# Designing a nanobody against a bacterial IS200-like transposase domain

The target is a bacterial protein containing a transposase IS200-like domain, and the sequence used may represent just one domain of it.

Target sequence: MRKTRILQQGATYHVVAKSNRGEFILNSDEMKEMFLCILERAKKKFNFKLKHYCIMSNHIHLLIEPAPGTSLSKLMQWILSVFAIHFNKMFGLIGHVWYDRFKSKIIRSFQQLINTLQYISDNPVKAGICKESRNYAYSGLYEFKRKRYRLLNPEIYFLWLNLII

The site combines lysine-rich beta strands with a neighbouring helical stretch that carries polar side chains and a tyrosine. The binder is a nanobody, with residues numbered sequentially along the chain rather than by an antibody scheme.

Starting nanobody: QVQLVESGGGLVQAGGSLRLSCTASGRTFSTYAMAWFRQAPGKERDRVSAISADGDSTWYHDSVKGRFTISRDNAKNTVYLQMNSLKPEDTAVYYCAAGQDDIDDDEEFYYYWGQGTQVTVSS

Folding the sequences together gives this model.
Amino acid sequence: MRKTRILQQGATYHVVAKSNRGEFILNSDEMKEMFLCILERAKKKFNFKLKHYCIMSNHIHLLIEPAPGTSLSKLMQWILSVFAIHFNKMFGLIGHVWYDRFKSKIIRSFQQLINTLQYISDNPVKAGICKESRNYAYSGLYEFKRKRYRLLNPEIYFLWLNLII
Amino acid sequence: QVQLVESGGGLVQAGGSLRLSCTASGRTFSTYAMAWFRQAPGKERDRVSAISADGDSTWYHDSVKGRFTISRDNAKNTVYLQMNSLKPEDTAVYYCAAGQDDIDDDEEFYYYWGQGTQVTVSS
Repeated sequence: MRKTRILQQGATYHVVAKSNRGEFILNSDEMKEMFLCILERAKKKFNFKLKHYCIMSNHIHLLIEPAPGTSLSKLMQWILSVFAIHFNKMFGLIGHVWYDRFKSKIIRSFQQLINTLQYISDNPVKAGICKESRNYAYSGLYEFKRKRYRLLNPEIYFLWLNLII
Repeated sequence: QVQLVESGGGLVQAGGSLRLSCTASGRTFSTYAMAWFRQAPGKERDRVSAISADGDSTWYHDSVKGRFTISRDNAKNTVYLQMNSLKPEDTAVYYCAAGQDDIDDDEEFYYYWGQGTQVTVSS
């Protein structure tokens, strides 16, 4: 039985993209900032809400709601291809940077949304990079706590964080 | 936030049975769909069975339909896999995993994983 959908406008997706062979294509602040700059360019080119994100050294997580008429596939293909072109040019490389096409999962309930927000936020803690998720600079939670909404559409954080207090 | 621990693996003769258990720590077990995956040496990890958070929906890989039964007890934070009529090709490490629903078999969307338990079926 399907749960009642709490996200009545466009669908929200958890998106994952992984580097080829687990390579640390995003291991430096410079590379992570380049990915974030590409996301900023994407917001000018496509119509979508970015609800949460976490940029790890060998994979990325996005929580994203494309607007009606915006293709998740085209949006993500553009983001990943632009990064791959810049990465290969910077390091004098050719070939595939990403393992495969991105993976996506539609969020079907409020509980799934909360579970996904927590999971994405905890990635740096599970990797041993930091002790608290709010301290990882390349996460939407970090930007939200500092009231910086250059990339974020922050509305879900107000709901989520009130529930855990 | 969720830790998963499998038990019940071992060595069994073909035609025999085993019951795997997976116990979860944490308060949110009942909000997750649960699945069993398995990985034989040199093979990719495949989903064997899944059960929805409320227990009302189940899924089975074609290779195990009619032989394996998944169930859960949310009061005990435990999911089970009853494996009957075991065959040598069922030999694998079996993993318990927690995810958002029982429809999607992409490993990226199973958020929490156990360490695995070995099942060996001798001929």

Its CDR1 meets the helix, while CDR3 spans both helix and strands. Each trial mutates the nanobody and is compared with the parent sequence, the best design up to that point. All structures and binding effects here are model predictions, and experiments might show something different.

## CDR1 and the CDR3 loop

Trial 1 puts tyrosine in place of Asp101, and the variant comes out far behind in the prediction. The aspartate forms salt bridges with target Lys105 and Arg108, which a neutral, bulky ring cannot reproduce. The variant has no reliable pose, so either the lost charge or the added size could be responsible.

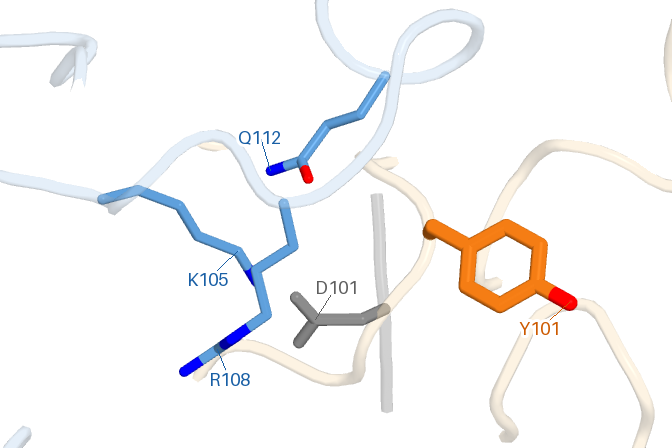
Tyrosine in place of Asp101 near target Lys105, Arg108 and Gln112, with the old side chain gray, the new one orange and target residues blue. In every panel, a dashed line is a polar contact in that particular model; the text follows the consensus of the predictions, so the two can differ.

Trial 2 combines asparagine in place of Thr31, phenylalanine in place of Tyr32 and leucine in place of Tyr112. It ranks far worse. In the parent, Thr31 rests against target Gln111 and hydrogen-bonds to target Asn115, which Tyr32 also leans on, while Tyr112 only grazes target Lys126. No dependable pose remains to show which mutation does the harm.

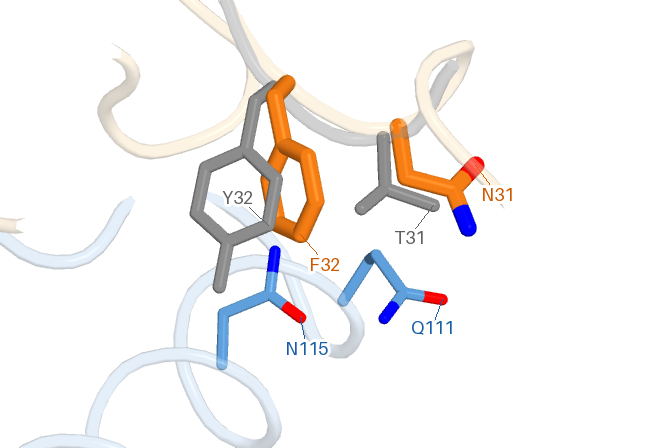
Phenylalanine in place of Tyr32 and asparagine in place of Thr31, laid onto the parent's pose beside target Gln111 and Asn115.

With threonine in place of Tyr32, arginine in place of Gln100 and methionine in place of Tyr112, trial 3 is predicted to destabilize the complex severely. Gln100 hydrogen-bonds to target Gln112, Asn115 and Thr116, and a long, positive arginine may fit poorly there. Both tyrosine rings are gone too, however, and the pose is too uncertain to separate these effects.

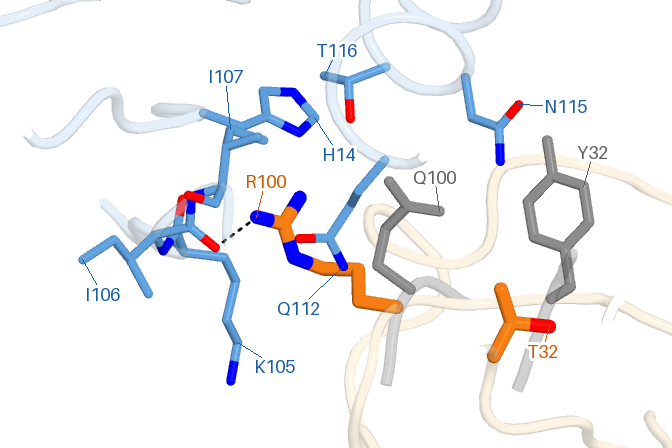
Arginine in place of Gln100 and threonine in place of Tyr32, with target residues including Gln112, Asn115 and Thr116.

Trial 4 places tryptophan in place of Tyr110, and the ranking stays about level. Neither ring makes steady contact with the target. Elsewhere, gains and losses may cancel: binder Asp102 picks up a salt bridge to target Lys105 while binder Asp101 gives up its own. The starting sequence remains the parent.

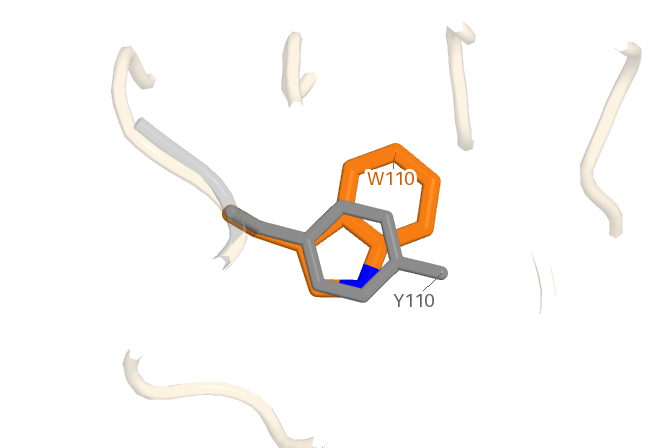
Tryptophan in place of Tyr110, with no target residue close enough to draw.

Trial 5 brings asparagine in place of Gln100, glutamate in place of Asp104 and aspartate in place of Glu108. The modelled interaction gets stronger. Asn100 keeps hydrogen bonds to target Asn115, Thr116 and the backbone of Gln112. The longer Glu104 forms a salt bridge with target Lys105, which the aspartate only brushed. The shorter Asp108 leaves target Val16 but pairs with target Lys103 as well as Lys18.

Each mutation preserves the chemical group and changes its reach, which plausibly improves the fit, though none can be credited alone. All three enter the parent sequence.

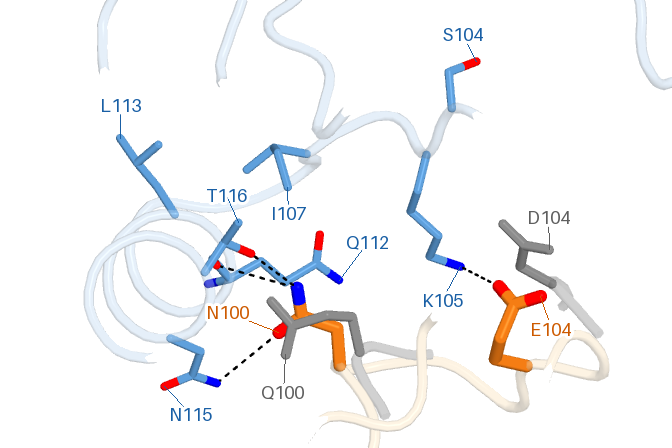
Asparagine in place of Gln100 and glutamate in place of Asp104, with target residues including Lys105, Gln112, Asn115 and Thr116.

## CDR3 against the strands

In trial 6, leucine in place of Phe109 makes the modelled interaction much weaker. The phenyl ring lies across target His14, Val16, Lys103, Ser104 and Lys105, whereas leucine retains only Lys105. Lysines have long hydrocarbon stems, so even this charged surface offers nonpolar packing. Leucine is hydrophobic too, but seems to lack the broad, flat face needed to cover it.

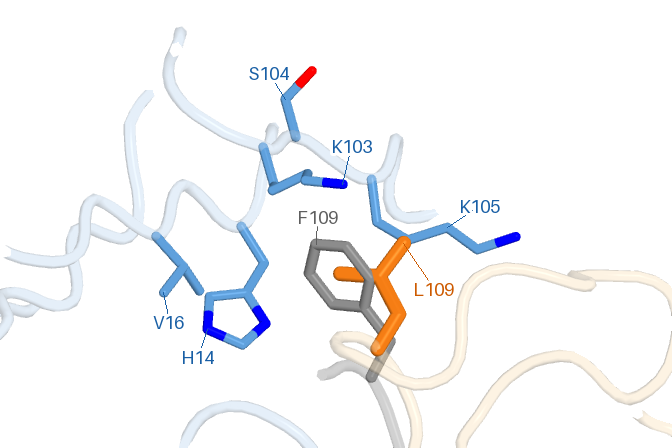
Leucine in place of Phe109 beside target His14, Val16, Lys103, Ser104 and Lys105.

Trial 7 has asparagine in place of Asp101, aspartate in place of Glu104 and leucine in place of Phe109, and falls far behind in the prediction. Asn101 only skims target Gln112, against which the aspartate packs in this parent. Asp104 loses the salt bridge to target Lys105, and Leu109 covers just target His14 and Lys105. Since leucine alone is so costly, the result says little about the other two mutations.

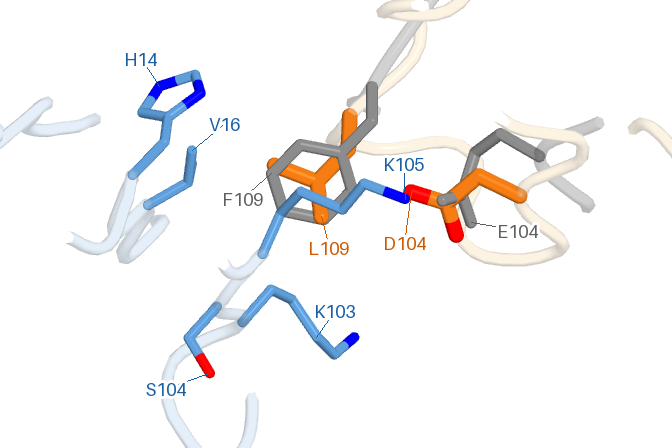
Leucine in place of Phe109 and aspartate in place of Glu104, near target His14, Val16, Lys103, Ser104 and Lys105.

Histidine in place of Phe109, in trial 8, also ranks far worse. It packs only against target Lys105, and binder Asp106 and Asp108 stop packing against target Lys103. An aromatic ring is apparently not enough when it is smaller and more polar. Together with leucine, this suggests that the patch needs both the shape and the nonpolar character of phenylalanine.

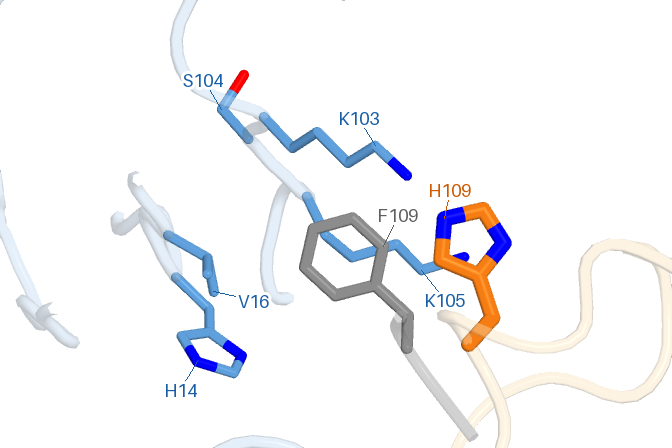
Histidine in place of Phe109 beside target His14, Val16, Lys103, Ser104 and Lys105.

Trial 9 introduces valine in place of Asp108, methionine in place of Phe109 and arginine in place of Tyr111. The prediction is a sharp destabilization. The mutations remove the acid that pairs with target Lys18 and Lys103, the phenyl ring, and a tyrosine linking strand to helix. That tyrosine hydrogen-bonds to target His14 and Thr116 and packs against target Tyr119. With no trustworthy pose, the loss cannot be divided among them.

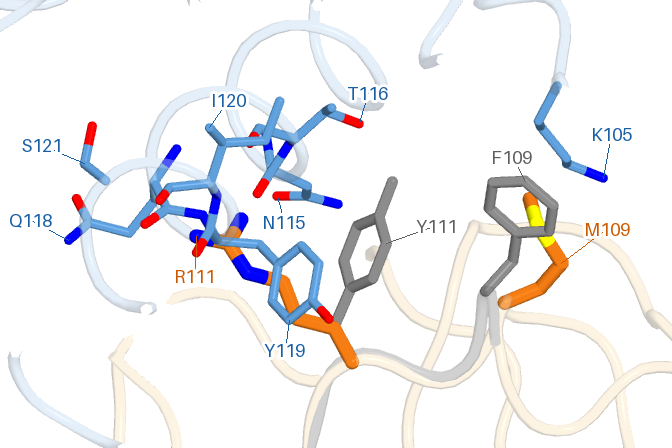
Arginine in place of Tyr111 and methionine in place of Phe109, laid onto the parent's pose near target Lys105, Thr116 and Tyr119.

## CDR3 against the helix

Trial 10 uses glycine in place of Asn100, and the modelled interaction weakens greatly. Without a side chain, the position makes only glancing contact with target Gln112 and Asn115, and its hydrogen bonds vanish. The bond from binder Tyr111 to target His14 is lost as well. The amide probably anchors the loop to the helix, and glycine may also make the backbone too flexible.

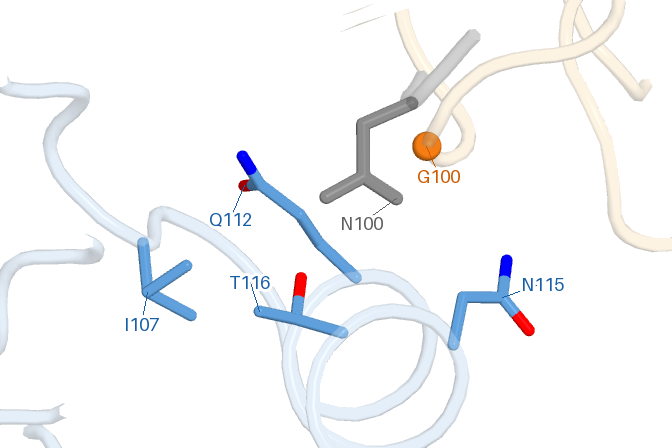
Glycine in place of Asn100 near target Ile107, Gln112, Asn115 and Thr116.

Leucine in place of Tyr112 is the sole mutation in trial 11, which comes out far behind and lacks a credible predicted pose. The tyrosine touches target Gln118, Tyr119, Asp122 and Lys126 only lightly, so its contacts do not explain so large a loss. It may help support the CDR3 conformation. This mutation could also account for the outcome of trial 2.

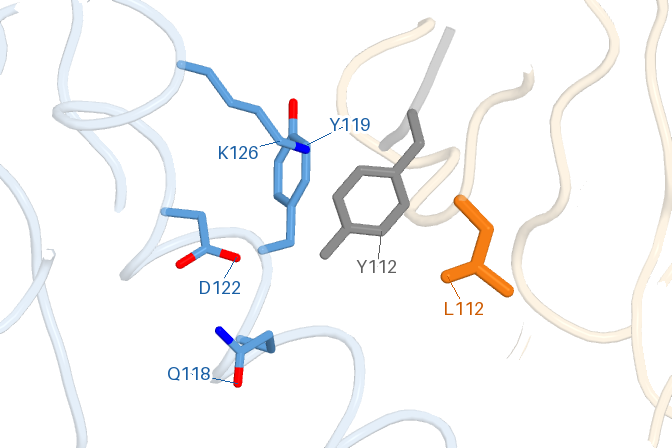
Leucine in place of Tyr112 near target Gln118, Tyr119, Asp122 and Lys126.

## The acidic stretch of CDR3 and its neighbours

Trial 12 sets isoleucine in place of Glu104, glutamate in place of Phe109 and aspartate in place of Tyr112. It ranks far worse. The acid that pairs with target Lys105 is removed, along with two rings already shown to be sensitive, and the model finds no convincing pose. Extra negative charge does not appear to make up for these losses, despite the nearby target lysines.

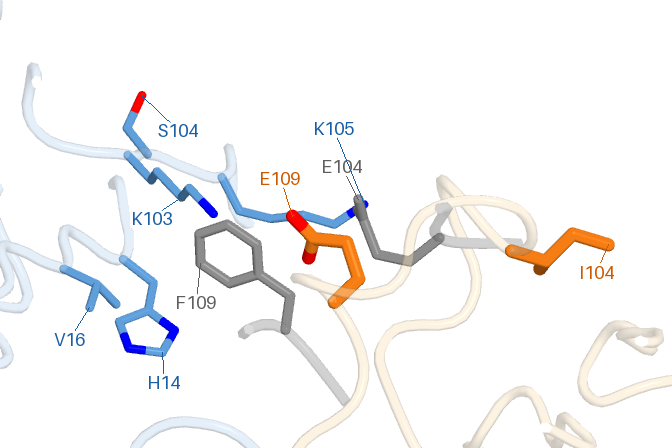
Glutamate in place of Phe109 and isoleucine in place of Glu104, laid onto the parent's pose near target His14, Val16, Lys103 and Lys105.

For trial 13, asparagine in place of Asp108 leaves the modelled interaction essentially unchanged. A hydrogen bond to target Lys18 replaces the salt bridges to Lys18 and Lys103, and binder Asp106 also lets go of target Lys103. Exposed salt bridges often contribute little once the cost of shedding water is paid, which may explain the tolerance. The parent keeps its aspartate.

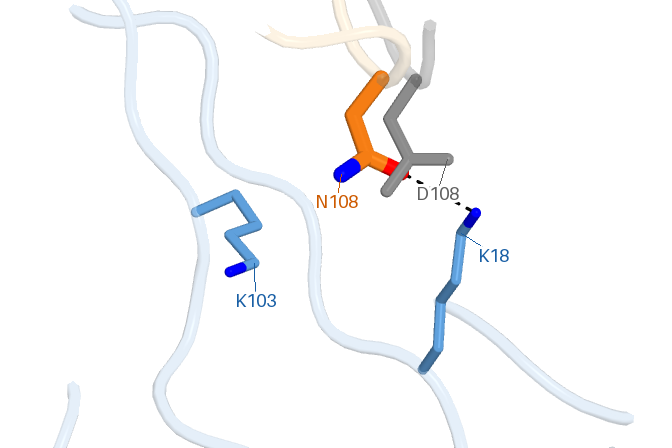
Asparagine in place of Asp108 beside target Lys18 and Lys103.

Trial 14 carries arginine in place of Tyr32, isoleucine in place of Asp106 and tryptophan in place of Phe109, and is predicted to destabilize the complex heavily. The replaced residues contact target Asn115, target Lys103 and the strand patch, respectively. Tryptophan may be too large for that patch, but it is not tested alone and the variant has no reliable pose.

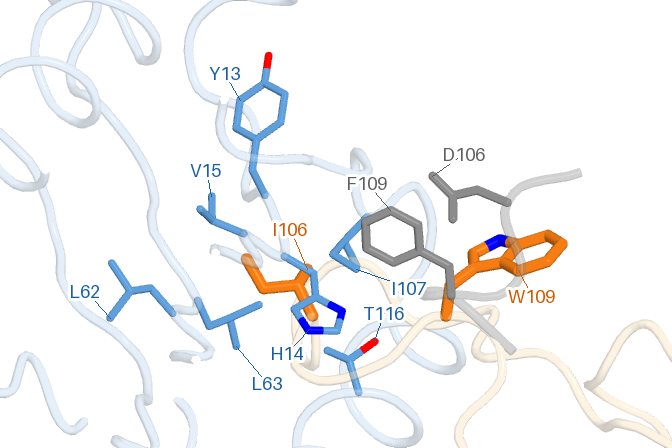
Tryptophan in place of Phe109 and isoleucine in place of Asp106, laid onto the parent's pose with target residues including His14, Val15 and Ile107.

With threonine in place of Ile103, trial 15 comes out ahead in the prediction. Isoleucine has no steady target contact, and threonine just brushes target Lys105. Binder Thr31 also gains a backbone hydrogen bond to target Asn115, but that bond appears in some much poorer variants too. A smaller, polar residue may simply suit this acidic loop better. Thr103 is carried forward.

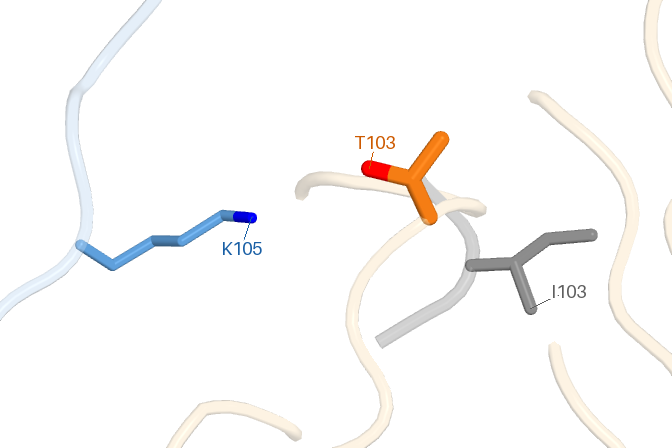
Threonine in place of Ile103 near target Lys105.

Trial 16 again puts tryptophan in place of Tyr110, and this time the design ranks better. The position still has no steady target contact. Binder Tyr112 gains a hydrogen bond to target Asp122, while binder Asp101 loses the salt bridges to target Lys105 and Arg108 that it makes in this parent. The effect is presumably indirect and, given trial 4, may depend on the surrounding loop sequence. Trp110 joins the parent sequence.

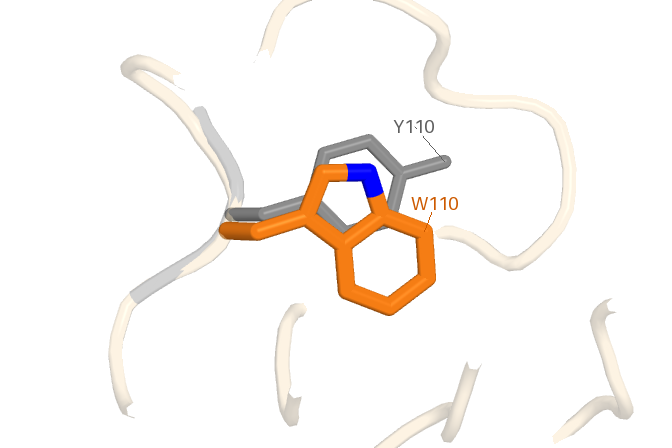
Tryptophan in place of Tyr110, with no target residue within drawing distance.

## Across the CDR loops

Trial 17 combines isoleucine in place of Thr31, phenylalanine in place of Tyr32 and glutamate in place of Asp108. The modelled interaction gets weaker. Ile31 keeps its packing on target Gln111 and its backbone bond to target Asn115, but has no hydroxyl for the side-chain bond. Phe32 packs as the tyrosine did. Glu108 reaches target Val16 but loses the salt bridge to target Lys103.

Binder Tyr112 also loses its bond to target Asp122, while Asp101 regains its salt bridges. The lost polar contacts may outweigh the gains, although no single mutation is isolated.

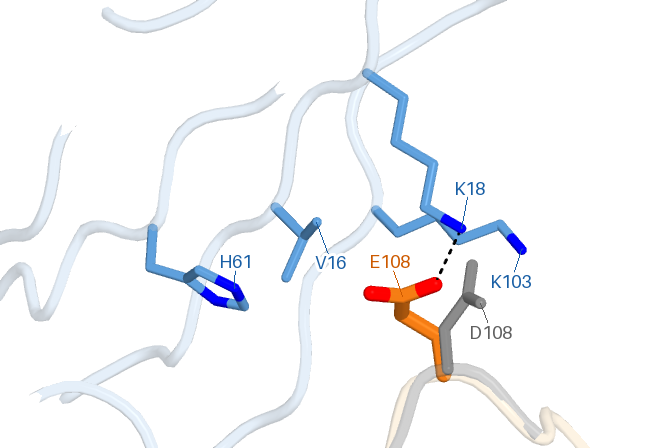
Glutamate in place of Asp108 among target Val16, Lys18, His61 and Lys103.

Trial 18 introduces isoleucine in place of Met34, proline in place of Ala53 and proline in place of Asp102, which together are predicted to stabilize the complex. None of these positions makes steady target contact before or after, but binder Tyr32 gains a hydrogen bond to target Gln118. Prolines restrict the backbone and isoleucine can alter internal packing, so the loops may be held in a more suitable shape. All three are kept, with their separate contributions unknown.

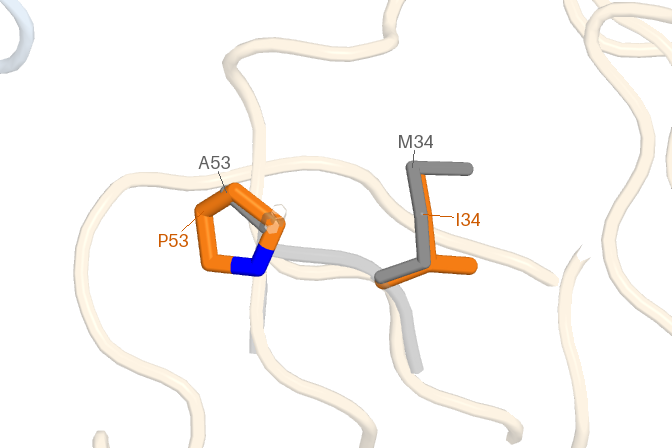
Proline in place of Ala53 and isoleucine in place of Met34, with no target residue close enough to draw.

## The resulting complex

The design from trial 18 is the best overall. It ranks far better than the start and has a confidently predicted interface. It carries Ile34, Pro53, Asn100, Pro102, Thr103, Glu104, Asp108 and Trp110.

Final nanobody: QVQLVESGGGLVQAGGSLRLSCTASGRTFSTYAIAWFRQAPGKERDRVSAISPDGDSTWYHDSVKGRFTISRDNAKNTVYLQMNSLKPEDTAVYYCAAGNDPTEDDEDFWYYWGQGTQVTVSS

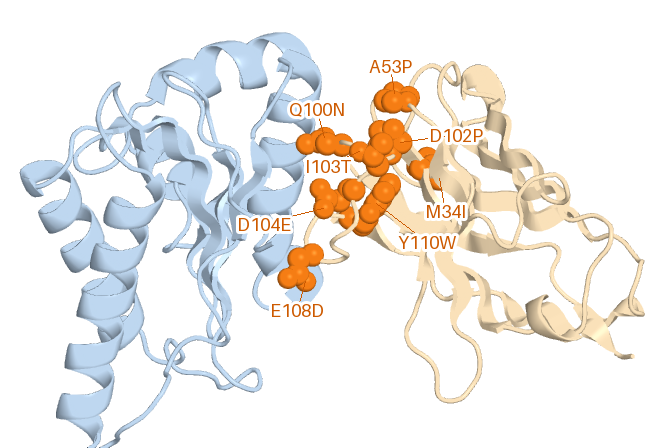
The whole final complex, with the target pale blue, the binder pale orange and side chains that differ from the start as orange spheres.

## What this target wants from a binder

On the strands, the predictions favor phenylalanine at binder position 109, spread over target His14, Val16 and Lys103 to Lys105. Acidic residues surround it: binder Glu104 pairs with target Lys105, Asp105 with Lys3, Asp106 with Lys103, and Asp108 with Lys18 and Lys103. Not every charge is needed, since asparagine does about as well at binder position 108.

On the helix, they favor an amide at binder position 100 that bonds to target Gln112, Asn115 and Thr116. They also favor keeping binder Tyr112, which ends up against target Tyr119 and Asp122. Binder Thr31, Tyr32 and Tyr111 supply further hydrogen bonds and packing, though they are only ever mutated in combination. Away from the main contacts, threonine at binder position 103, tryptophan at 110 in the revised loop, and the combination of Ile34, Pro53 and Pro102 all improve the prediction.

The clearest things to avoid in the binder, according to the predictions, are leucine or histidine at 109, glycine at 100, tyrosine at 101 and leucine at 112, each of which causes a large loss on its own.